The target was a protein annotated as a toxin from Jannaschia aquimarina, possibly a single domain of it. The binding site spanned helices, strands and adjoining loops, and the binder was a nanobody. All structures were modelled, and every outcome was a prediction based on the modelled interface, not a measurement.

Target sequence: MGERWTLTQRAEGDLADIWRFGVRKWSIEQADRYQDAILDVLDMLGRHPGIAPRRDHLLPGLRAFPHASHVIFYRATDPDRGGIEILRIGHGRQDWSALIR

Starting nanobody, numbered sequentially rather than by an antibody scheme: EVQLVESGGGVVQPGGSLRLSCAASGSIRNIEQMAWYRQAPGKQRELVALINSEGSTASADSVKGRFTISRVNAKDTVYLQMNSLRPEDTALYYCYMATVWNDRFDKYWGQGTLVTVSS

Here is the predicted structure of the unmutated complex.
Amino acid sequence: MGERWTLTQRAEGDLADIWRFGVRKWSIEQADRYQDAILDVLDMLGRHPGIAPRRDHLLPGLRAFPHASHVIFYRATDPDRGGIEILRIGHGRQDWSALIR
Amino acid sequence: EVQLVESGGGVVQPGGSLRLSCAASGSIRNIEQMAWYRQAPGKQRELVALINSEGSTASADSVKGRFTISRVNAKDTVYLQMNSLRPEDTALYYCYMATVWNDRFDKYWGQGTLVTVSS
Repeated sequence: MGERWTLTQRAEGDLADIWRFGVRKWSIEQADRYQDAILDVLDMLGRHPGIAPRRDHLLPGLRAFPHASHVIFYRATDPDRGGIEILRIGHGRQDWSALIR
Repeated sequence: EVQLVESGGGVVQPGGSLRLSCAASGSIRNIEQMAWYRQAPGKQRELVALINSEGSTASADSVKGRFTISRVNAKDTVYLQMNSLRPEDTALYYCYMATVWNDRFDKYWGQGTLVTVSS
């Protein structure tokens, strides 16, 4: 478990929804592998918090990272700790302002 | 109808090198991210390396120190230099570009170029 990122309750729900969709569409094994790939991306974002473009008009400090068919929305946490907080993981076609509220 | 076209895949022995390249068939404005993904048989597509519009890069831990992503500033072209190849690097490698505009990512995928590392 990386200490460089945390999930909000809404982001935890998003990740669970993605997993359940993957089980229905593919298999438990494939859904697990996709979830692991997302977690690897979260680890990478924690190491490179400034890599994604800022979307401050949606929420001060917000960054949006496109990954496959999803978008990962996060902010840097306490500057002294260097970690990130994952706010939402949405499908790329979803309305961003609705997701963030 | 812009398409990304990959090239440079092939069959190599373990320890070998390959250089993948990718170019857009037309103009793509406001590219924020260029990346390479890969998908091995029976596995999910995973991010290998990326480069953003400012030239900052990131890569998967599994390829750190072996793979280098780069871009040509005057073109919509991205490269992946792959050194010290291992059998586990065998996969279909996809070029990926993302633009951001009006709170939307437009995403472009290539068809993939096959890399086979046979022992």

Each trial modified the running best, initially this nanobody. Changes always refer to the binder, whose three variable loops are CDR1, CDR2 and CDR3.

## Trial 1

Phe105Glu replaced a CDR3 ring that lay against target Pro53, Ala64, Pro66, Val71 and Trp96. Relative to the running best, predicted binding deteriorated sharply. No reliable pose emerged, probably because a carboxylate is costly to bury among nonpolar side chains.

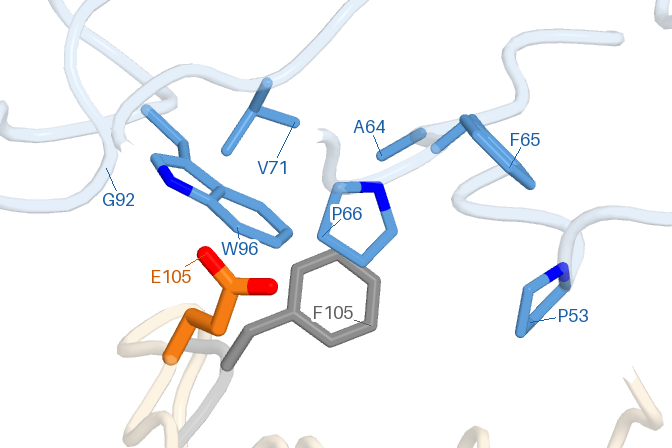
Phe105Glu near target Pro53, Pro66, Val71 and Trp96, with the old side chain gray, the new one orange and target residues blue. Here and below, any dashes link polar atoms that lie close in one sampled model; the text goes by what most predictions agree on, which may be fewer bonds.

## Trial 2

Leu50Arg altered a CDR2 residue nestled against target Met44, Ile51 and Phe65. The prediction was a severe impairment. The complex could not be modelled with confidence, suggesting that this second hydrophobic patch could not accommodate a long, charged side chain.

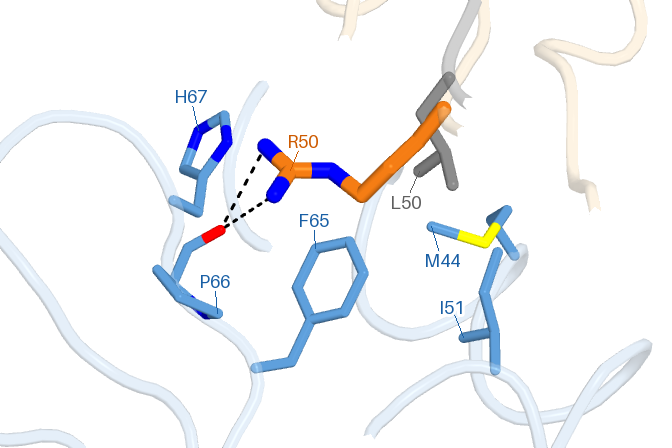
Leu50Arg near target Met44, Ile51 and Phe65.

## Trial 3

Ala58Val and Ser59Ala in CDR2 came with Tyr96His and Arg104Leu in CDR3. Ala58 had contacted target Met44 and His48, while the others only grazed the target. Predicted binding worsened. Val58 additionally reached target Ile51, Leu104 and binder Asp106 engaged target Arg93, and Ala59 and His96 made no lasting contact. These mostly added contacts did not explain the loss.

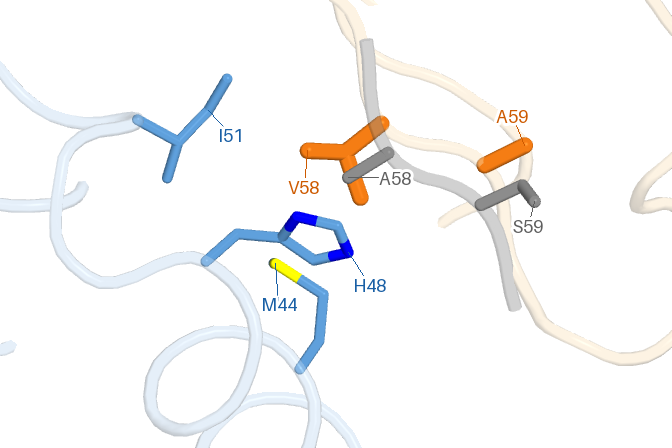
Ala58Val and Ser59Ala near target Met44, His48 and Ile51.

## Trial 4

Phe105Trp enlarged the CDR3 ring in the nonpolar pocket around target Pro66. It was predicted to be unfavorable for binding. Tryptophan kept target Pro53, Pro66 and Trp96 but lost Ala64 and Val71, so the larger ring probably seated less well.

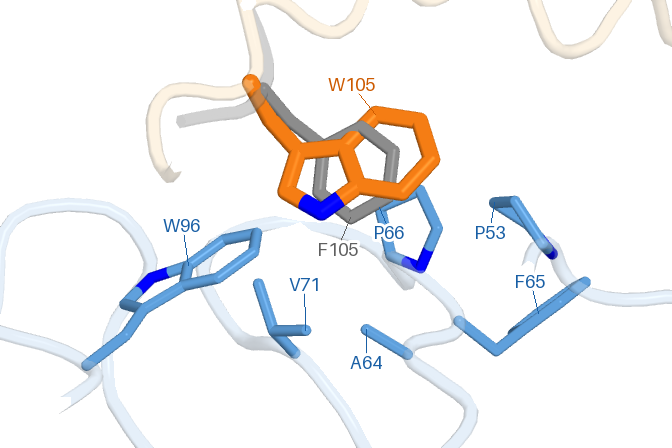
Phe105Trp near target Pro53, Ala64, Pro66, Val71 and Trp96.

## Trial 5

Asp106Glu lengthened a CDR3 side chain that had no stable target contact. The predicted result was a gain, and the variant became the running best. Glu106 also stayed clear of the target. Elsewhere, binder Asn52 hydrogen-bonded to the target Gly50 backbone and binder Val100 met target Pro53 and Trp96, while binder Gln44 lost some contacts. Any benefit was presumably indirect.

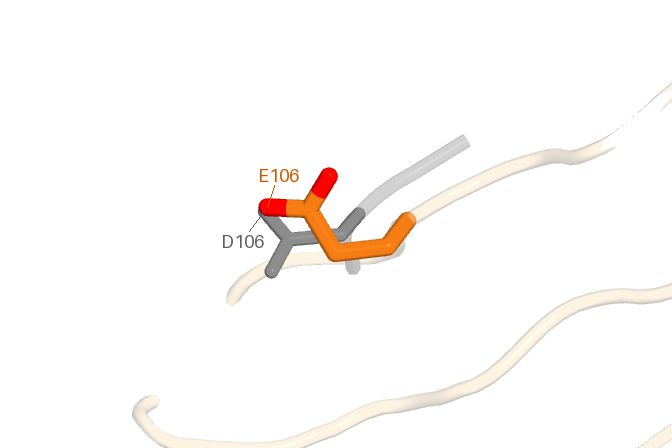
Asp106Glu, with no target residue close enough to be drawn.

## Trial 6

Ser56Lys changed a CDR2 residue that only brushed target Ile51. The variant was a stronger predicted binder and was carried forward. Lys56 merely skimmed target Gly50 and Ile51. However, binder Glu32 formed a salt bridge with target Arg55, and binder Tyr37 regained its hydrogen bond to target His67, as the new Asn52 and Val100 contacts lapsed. A small repositioning may have been responsible.

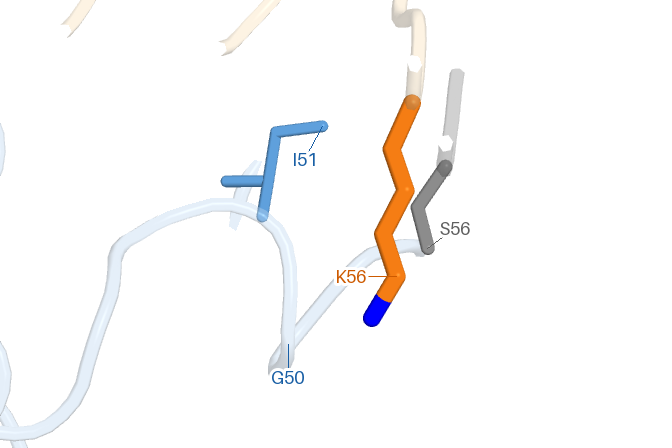
Ser56Lys near target Gly50 and Ile51.

## Trial 7

Phe105Ile removed the CDR3 ring, then resting against target Ala64, Pro66, Val71 and Trp96. Modelled binding deteriorated. Isoleucine kept target Pro66 and Val71 and reached Gly92, but lost Ala64 and Trp96. With the tryptophan result, this suggested that the pocket required a particular shape as well as hydrophobicity.

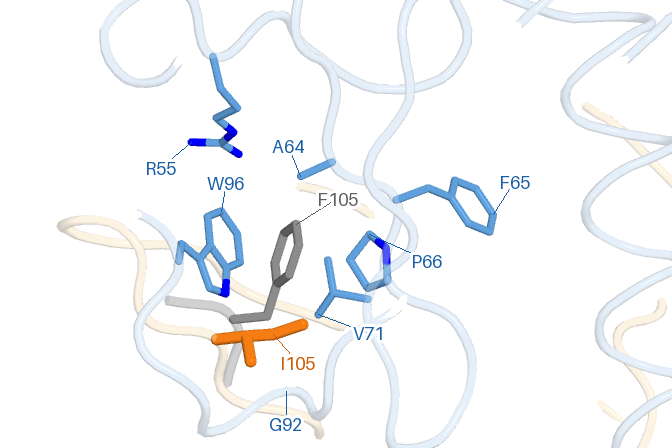
Phe105Ile near target Ala64, Pro66, Val71, Gly92 and Trp96.

## Trial 8

Gln33Gly (CDR1), Glu54Asp (CDR2), Ala98Asn and Lys107Phe (both CDR3) were combined. Gln33 had touched target Phe65 and Pro66, and Ala98 had touched Pro66. Lys107 had hydrogen-bonded to the backbone of target Ala68 and His70, and Glu54 had no steady partner.

The set was a probable impairment. Gly33 and Asp54 made no stable contact, Asn98 stayed on target Pro66, and Phe107 traded hydrogen bonds for contact with target Ser69, Gly92 and Arg93. Losing the Gln33 side chain was one plausible cause, though it was not isolated.

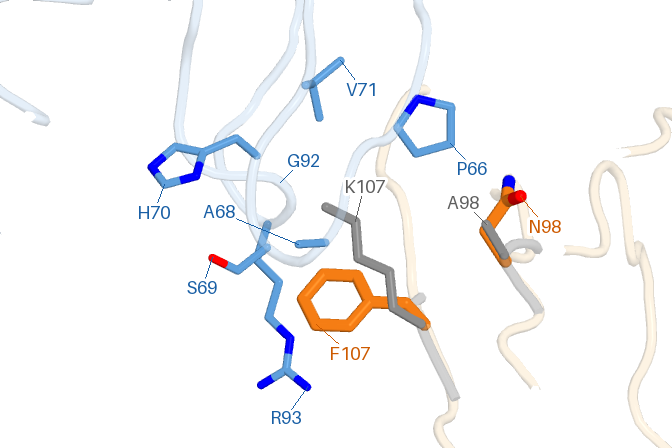
Lys107Phe and Ala98Asn near target Pro66, Ser69, Gly92 and Arg93.

## Trial 9

Glu32Met, Leu50Pro, Ala98Pro and Phe105Tyr spanned all three loops. Glu32 had paired with target Arg55, Ala98 had touched target Pro66, and Leu50 and Phe105 had occupied the two hydrophobic patches.

Predicted binding worsened greatly. Met32 exchanged the salt bridge for nonpolar contacts, and Tyr105 lost target Ala64 but hydrogen-bonded to the Ala68 backbone. Both prolines kept their predecessors' neighbors, although proline restricts the backbone and may have strained the binder.

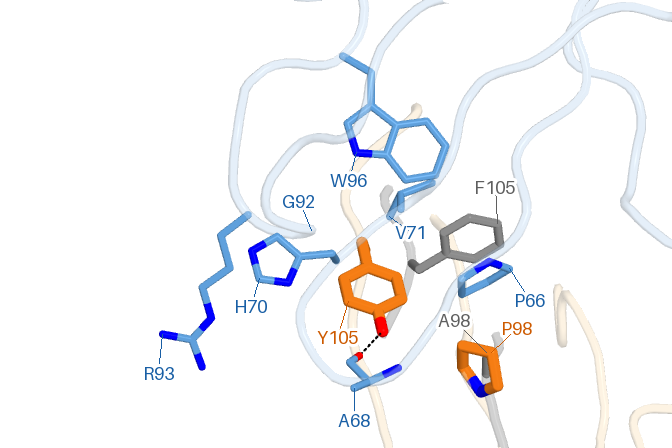
Phe105Tyr and Ala98Pro near target Pro66, Ala68, Val71 and Trp96.

## Trial 10

Asp103Asn removed the charge from a CDR3 residue that hydrogen-bonded to target His57 and, through its backbone, to target Trp96. It was predicted to be roughly neutral and was not adopted. Asparagine preserved both bonds, suggesting that hydrogen bonding mattered more here than charge.

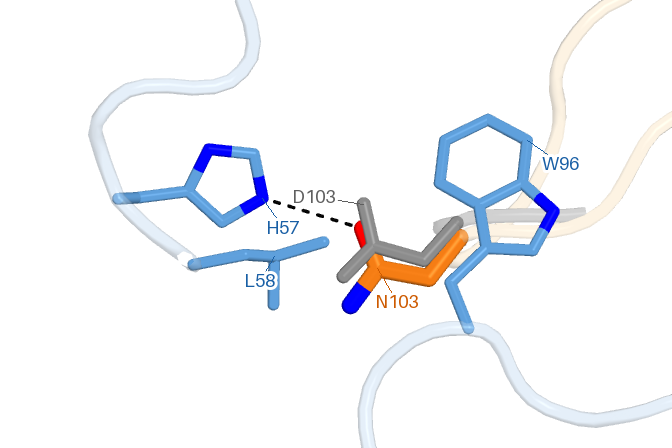
Asp103Asn near target His57, Leu58 and Trp96.

## Trial 11

Arg104Tyr replaced a CDR3 residue that hydrogen-bonded to the target Arg93 backbone. The predicted result was near parity with the running best, which was retained. Tyrosine only grazed target Gly92, Arg93 and Trp96, so the lost bond apparently contributed little in this design.

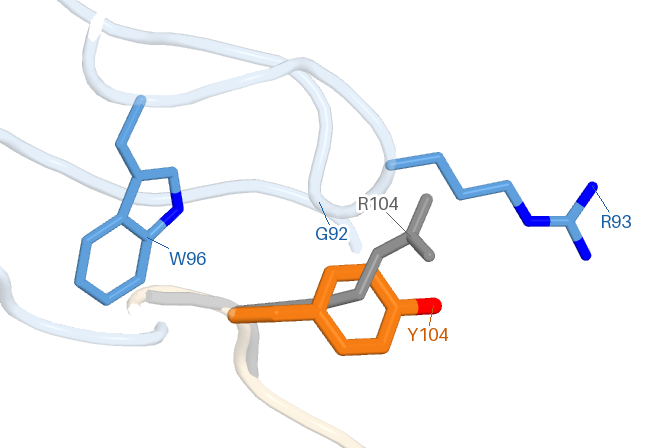
Arg104Tyr near target Gly92, Arg93 and Trp96.

## Trial 12

Thr57Val and Ala58Val in CDR2 accompanied Arg104Phe and Lys107Gln in CDR3. Ala58 had contacted target Met44, His48 and Ile51, with Thr57 at that patch's edge. Arg104 and Lys107 had hydrogen-bonded to the target backbone.

The variant was a much weaker predicted binder. Val58 kept the same neighbors, Val57 and Phe104 hardly touched the target, and Gln107 kept only the bond to target Ala68. Binder Tyr37 lost its hold on target His67 and Ala68. Ala58Val had also featured in the loss in trial 3, hinting at limited room without establishing it.

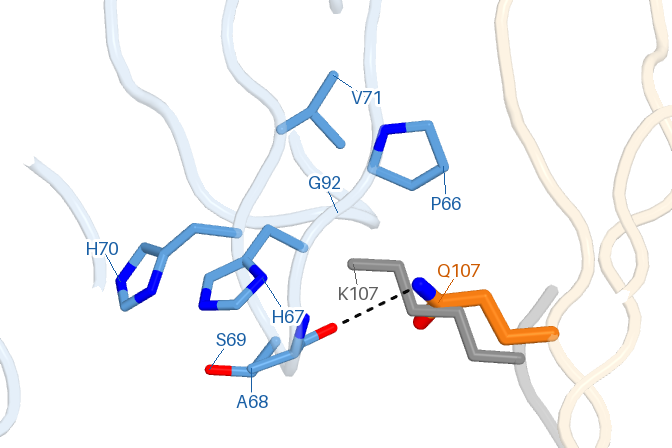
Lys107Gln near target His67, Ala68 and His70.

## Trial 13

Glu32Gln in CDR1 was joined by Thr99Glu, Val100Ala and Lys107Leu in CDR3. Glu32 had paired with target Arg55, and Lys107 had bonded to the backbone of target Ala68 and His70. Val100 had brushed target Arg55 and Trp96, and Thr99 had no steady contact.

Predicted binding improved, and all four changes were carried forward. Gln32 hydrogen-bonded to target Arg55 and the Ala64 backbone, Ala100 settled against target Trp96, and Leu107 met target Gly92. Glu99 remained free. Binder Gln33 gained a bond to the target Pro66 backbone, and binder Tyr37 and Tyr96 closed against target Ala68. A closer overall fit seemed likely, but no single change could be credited.

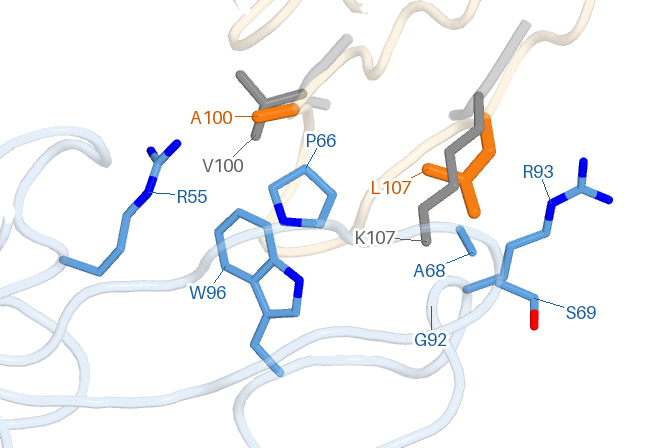
Lys107Leu and Val100Ala near target Arg55, Ala68, Gly92 and Trp96.

## Trial 14

Gln32Glu, Lys56Ser, Ala100Val and Leu107Lys restored starting residues across the three loops. The outgoing Gln32, Ala100 and Leu107 had engaged target Arg55 and Ala64, Trp96, and Gly92, respectively, while Lys56 had skimmed target Ile51.

The computed outcome was a likely impairment. The pose shifted, Glu32 retained only target Pro53, and binder Gln33 left target Phe65 and Pro66. Wider contact by Val100 and a restored Lys107 bond to target Ala68 apparently did not compensate.

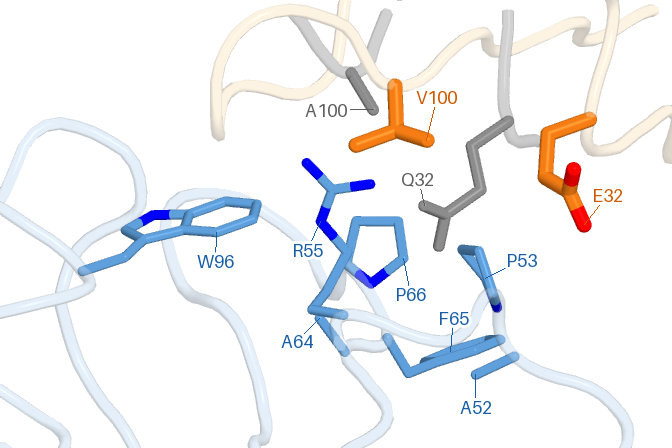
Gln32Glu and Ala100Val near target Pro53, Arg55, Ala64 and Trp96.

## Trial 15

Gln32Leu, Thr57Leu, Asp103Trp and Arg104Trp replaced polar residues in all three loops. Gln32 had bonded to target Arg55 and Ala64, and Asp103 to target His57. Arg104 had by then formed a salt bridge with target Asp95, and Thr57 was peripheral.

Modelled binding fell steeply. Those polar links disappeared as Leu32 lay against target Pro53 and Pro66, Trp103 against Asp95 and Ser97, and Trp104 against Arg93. Leu57 remained peripheral. Hydrophobic bulk was probably a poor substitute along this polar rim.

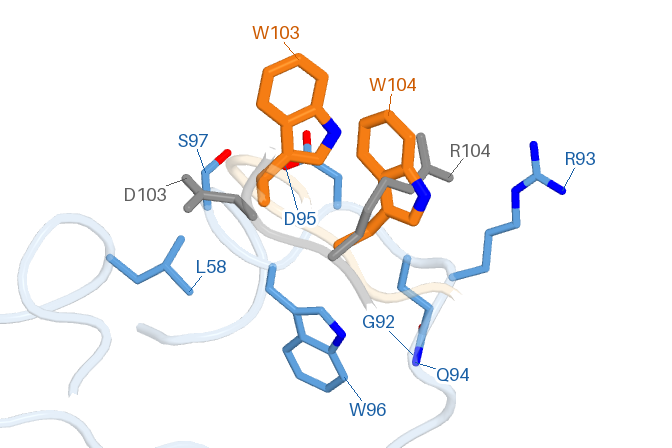
Asp103Trp and Arg104Trp near target Arg93, Asp95, Trp96 and Ser97.

## Trial 16

Gln32Ile and Gln33Trp in CDR1 came with Lys56Met (CDR2) and Leu107Asp (CDR3). The glutamines had hydrogen-bonded to target Arg55, Ala64 and Pro66. Leu107 had touched target Gly92, and Lys56 had grazed target Ile51.

The set was predicted to be strongly unfavorable. Trp33 and Met56 added nonpolar contact, but the CDR1 hydrogen bonds vanished, Asp107 disengaged, and binder Tyr37 lost target His67 and Ala68. The extra packing probably could not offset these losses.

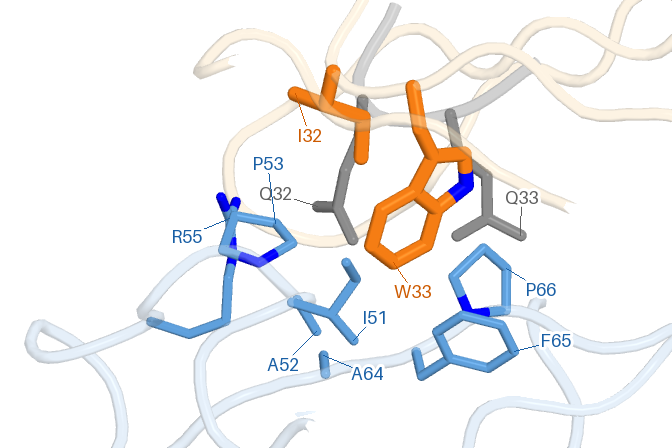
Gln33Trp and Gln32Ile near target Pro53, Arg55, Phe65 and Pro66.

## Trial 17

Gln33Val (CDR1), Thr57Gln (CDR2), Tyr96Val and Arg104Tyr (both CDR3) were tested together. Gln33 and Tyr96 had bonded to the backbone of target Pro66 and Ala68, respectively. Arg104 had paired with target Asp95, and Thr57 was peripheral.

The prediction was a loss relative to the running best. Val33 touched only target Pro53, Val96 had no stable contact, and Gln57 and Tyr104 made glancing contact. Binder Gln32 also lost its hydrogen bonds. The depleted polar network was a likely cause, although Arg104Tyr alone had been neutral in an earlier design.

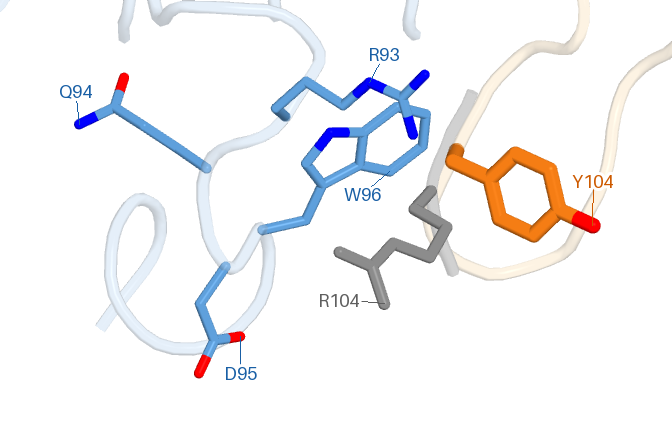
Arg104Tyr near target Arg93, Asp95 and Trp96.

## Final design and the target's preferences

The overall best came from trial 13 and carried Glu32Gln, Ser56Lys, Thr99Glu, Val100Ala, Asp106Glu and Lys107Leu. Its interface was modelled with confidence, and its predicted binding was far better than that of the starting nanobody.

Final sequence: EVQLVESGGGVVQPGGSLRLSCAASGSIRNIQQMAWYRQAPGKQRELVALINSEGKTASADSVKGRFTISRVNAKDTVYLQMNSLRPEDTALYYCYMAEAWNDRFELYWGQGTLVTVSS

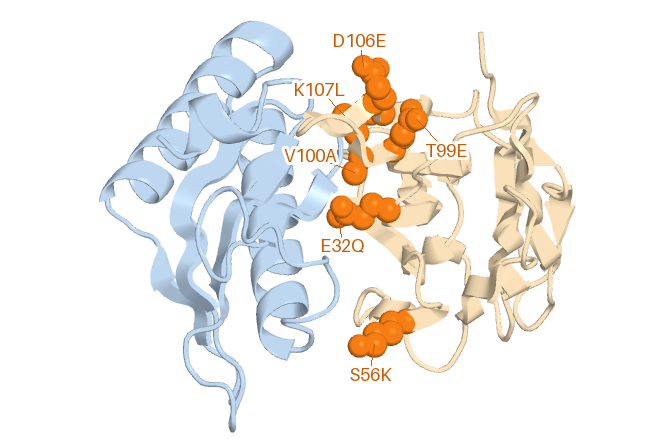
The whole final complex, with the target pale blue, the binder pale orange and side chains that differ from the start as orange spheres.

The predictions most clearly favored two hydrophobic anchors on the binder: Phe105 against target Ala64, Pro66, Val71 and Trp96, and Leu50 against target Met44, Ile51 and Phe65. Charge at either was heavily penalized, and neither tryptophan nor isoleucine matched Phe105.

Around these anchors, they favored hydrogen-bonding side chains. Binder Gln32 and Gln33 addressed target Arg55 and the Ala64 and Pro66 backbone, binder Tyr37 and Tyr96 addressed the His67–Ala68 segment, and aspartate or asparagine at binder position 103 served target His57. Alanines at binder positions 58, 98 and 100, and leucine at 107, suited the best design. Apart from position 103, these preferences rested on modelled contacts and combined changes, so they were less certain. Lys56 and Glu106 each improved predicted binding with little or no direct contact.

The predictions disfavored charging or reshaping the anchors, as well as combinations that introduced prolines or traded the surrounding hydrogen bonds for hydrophobic bulk.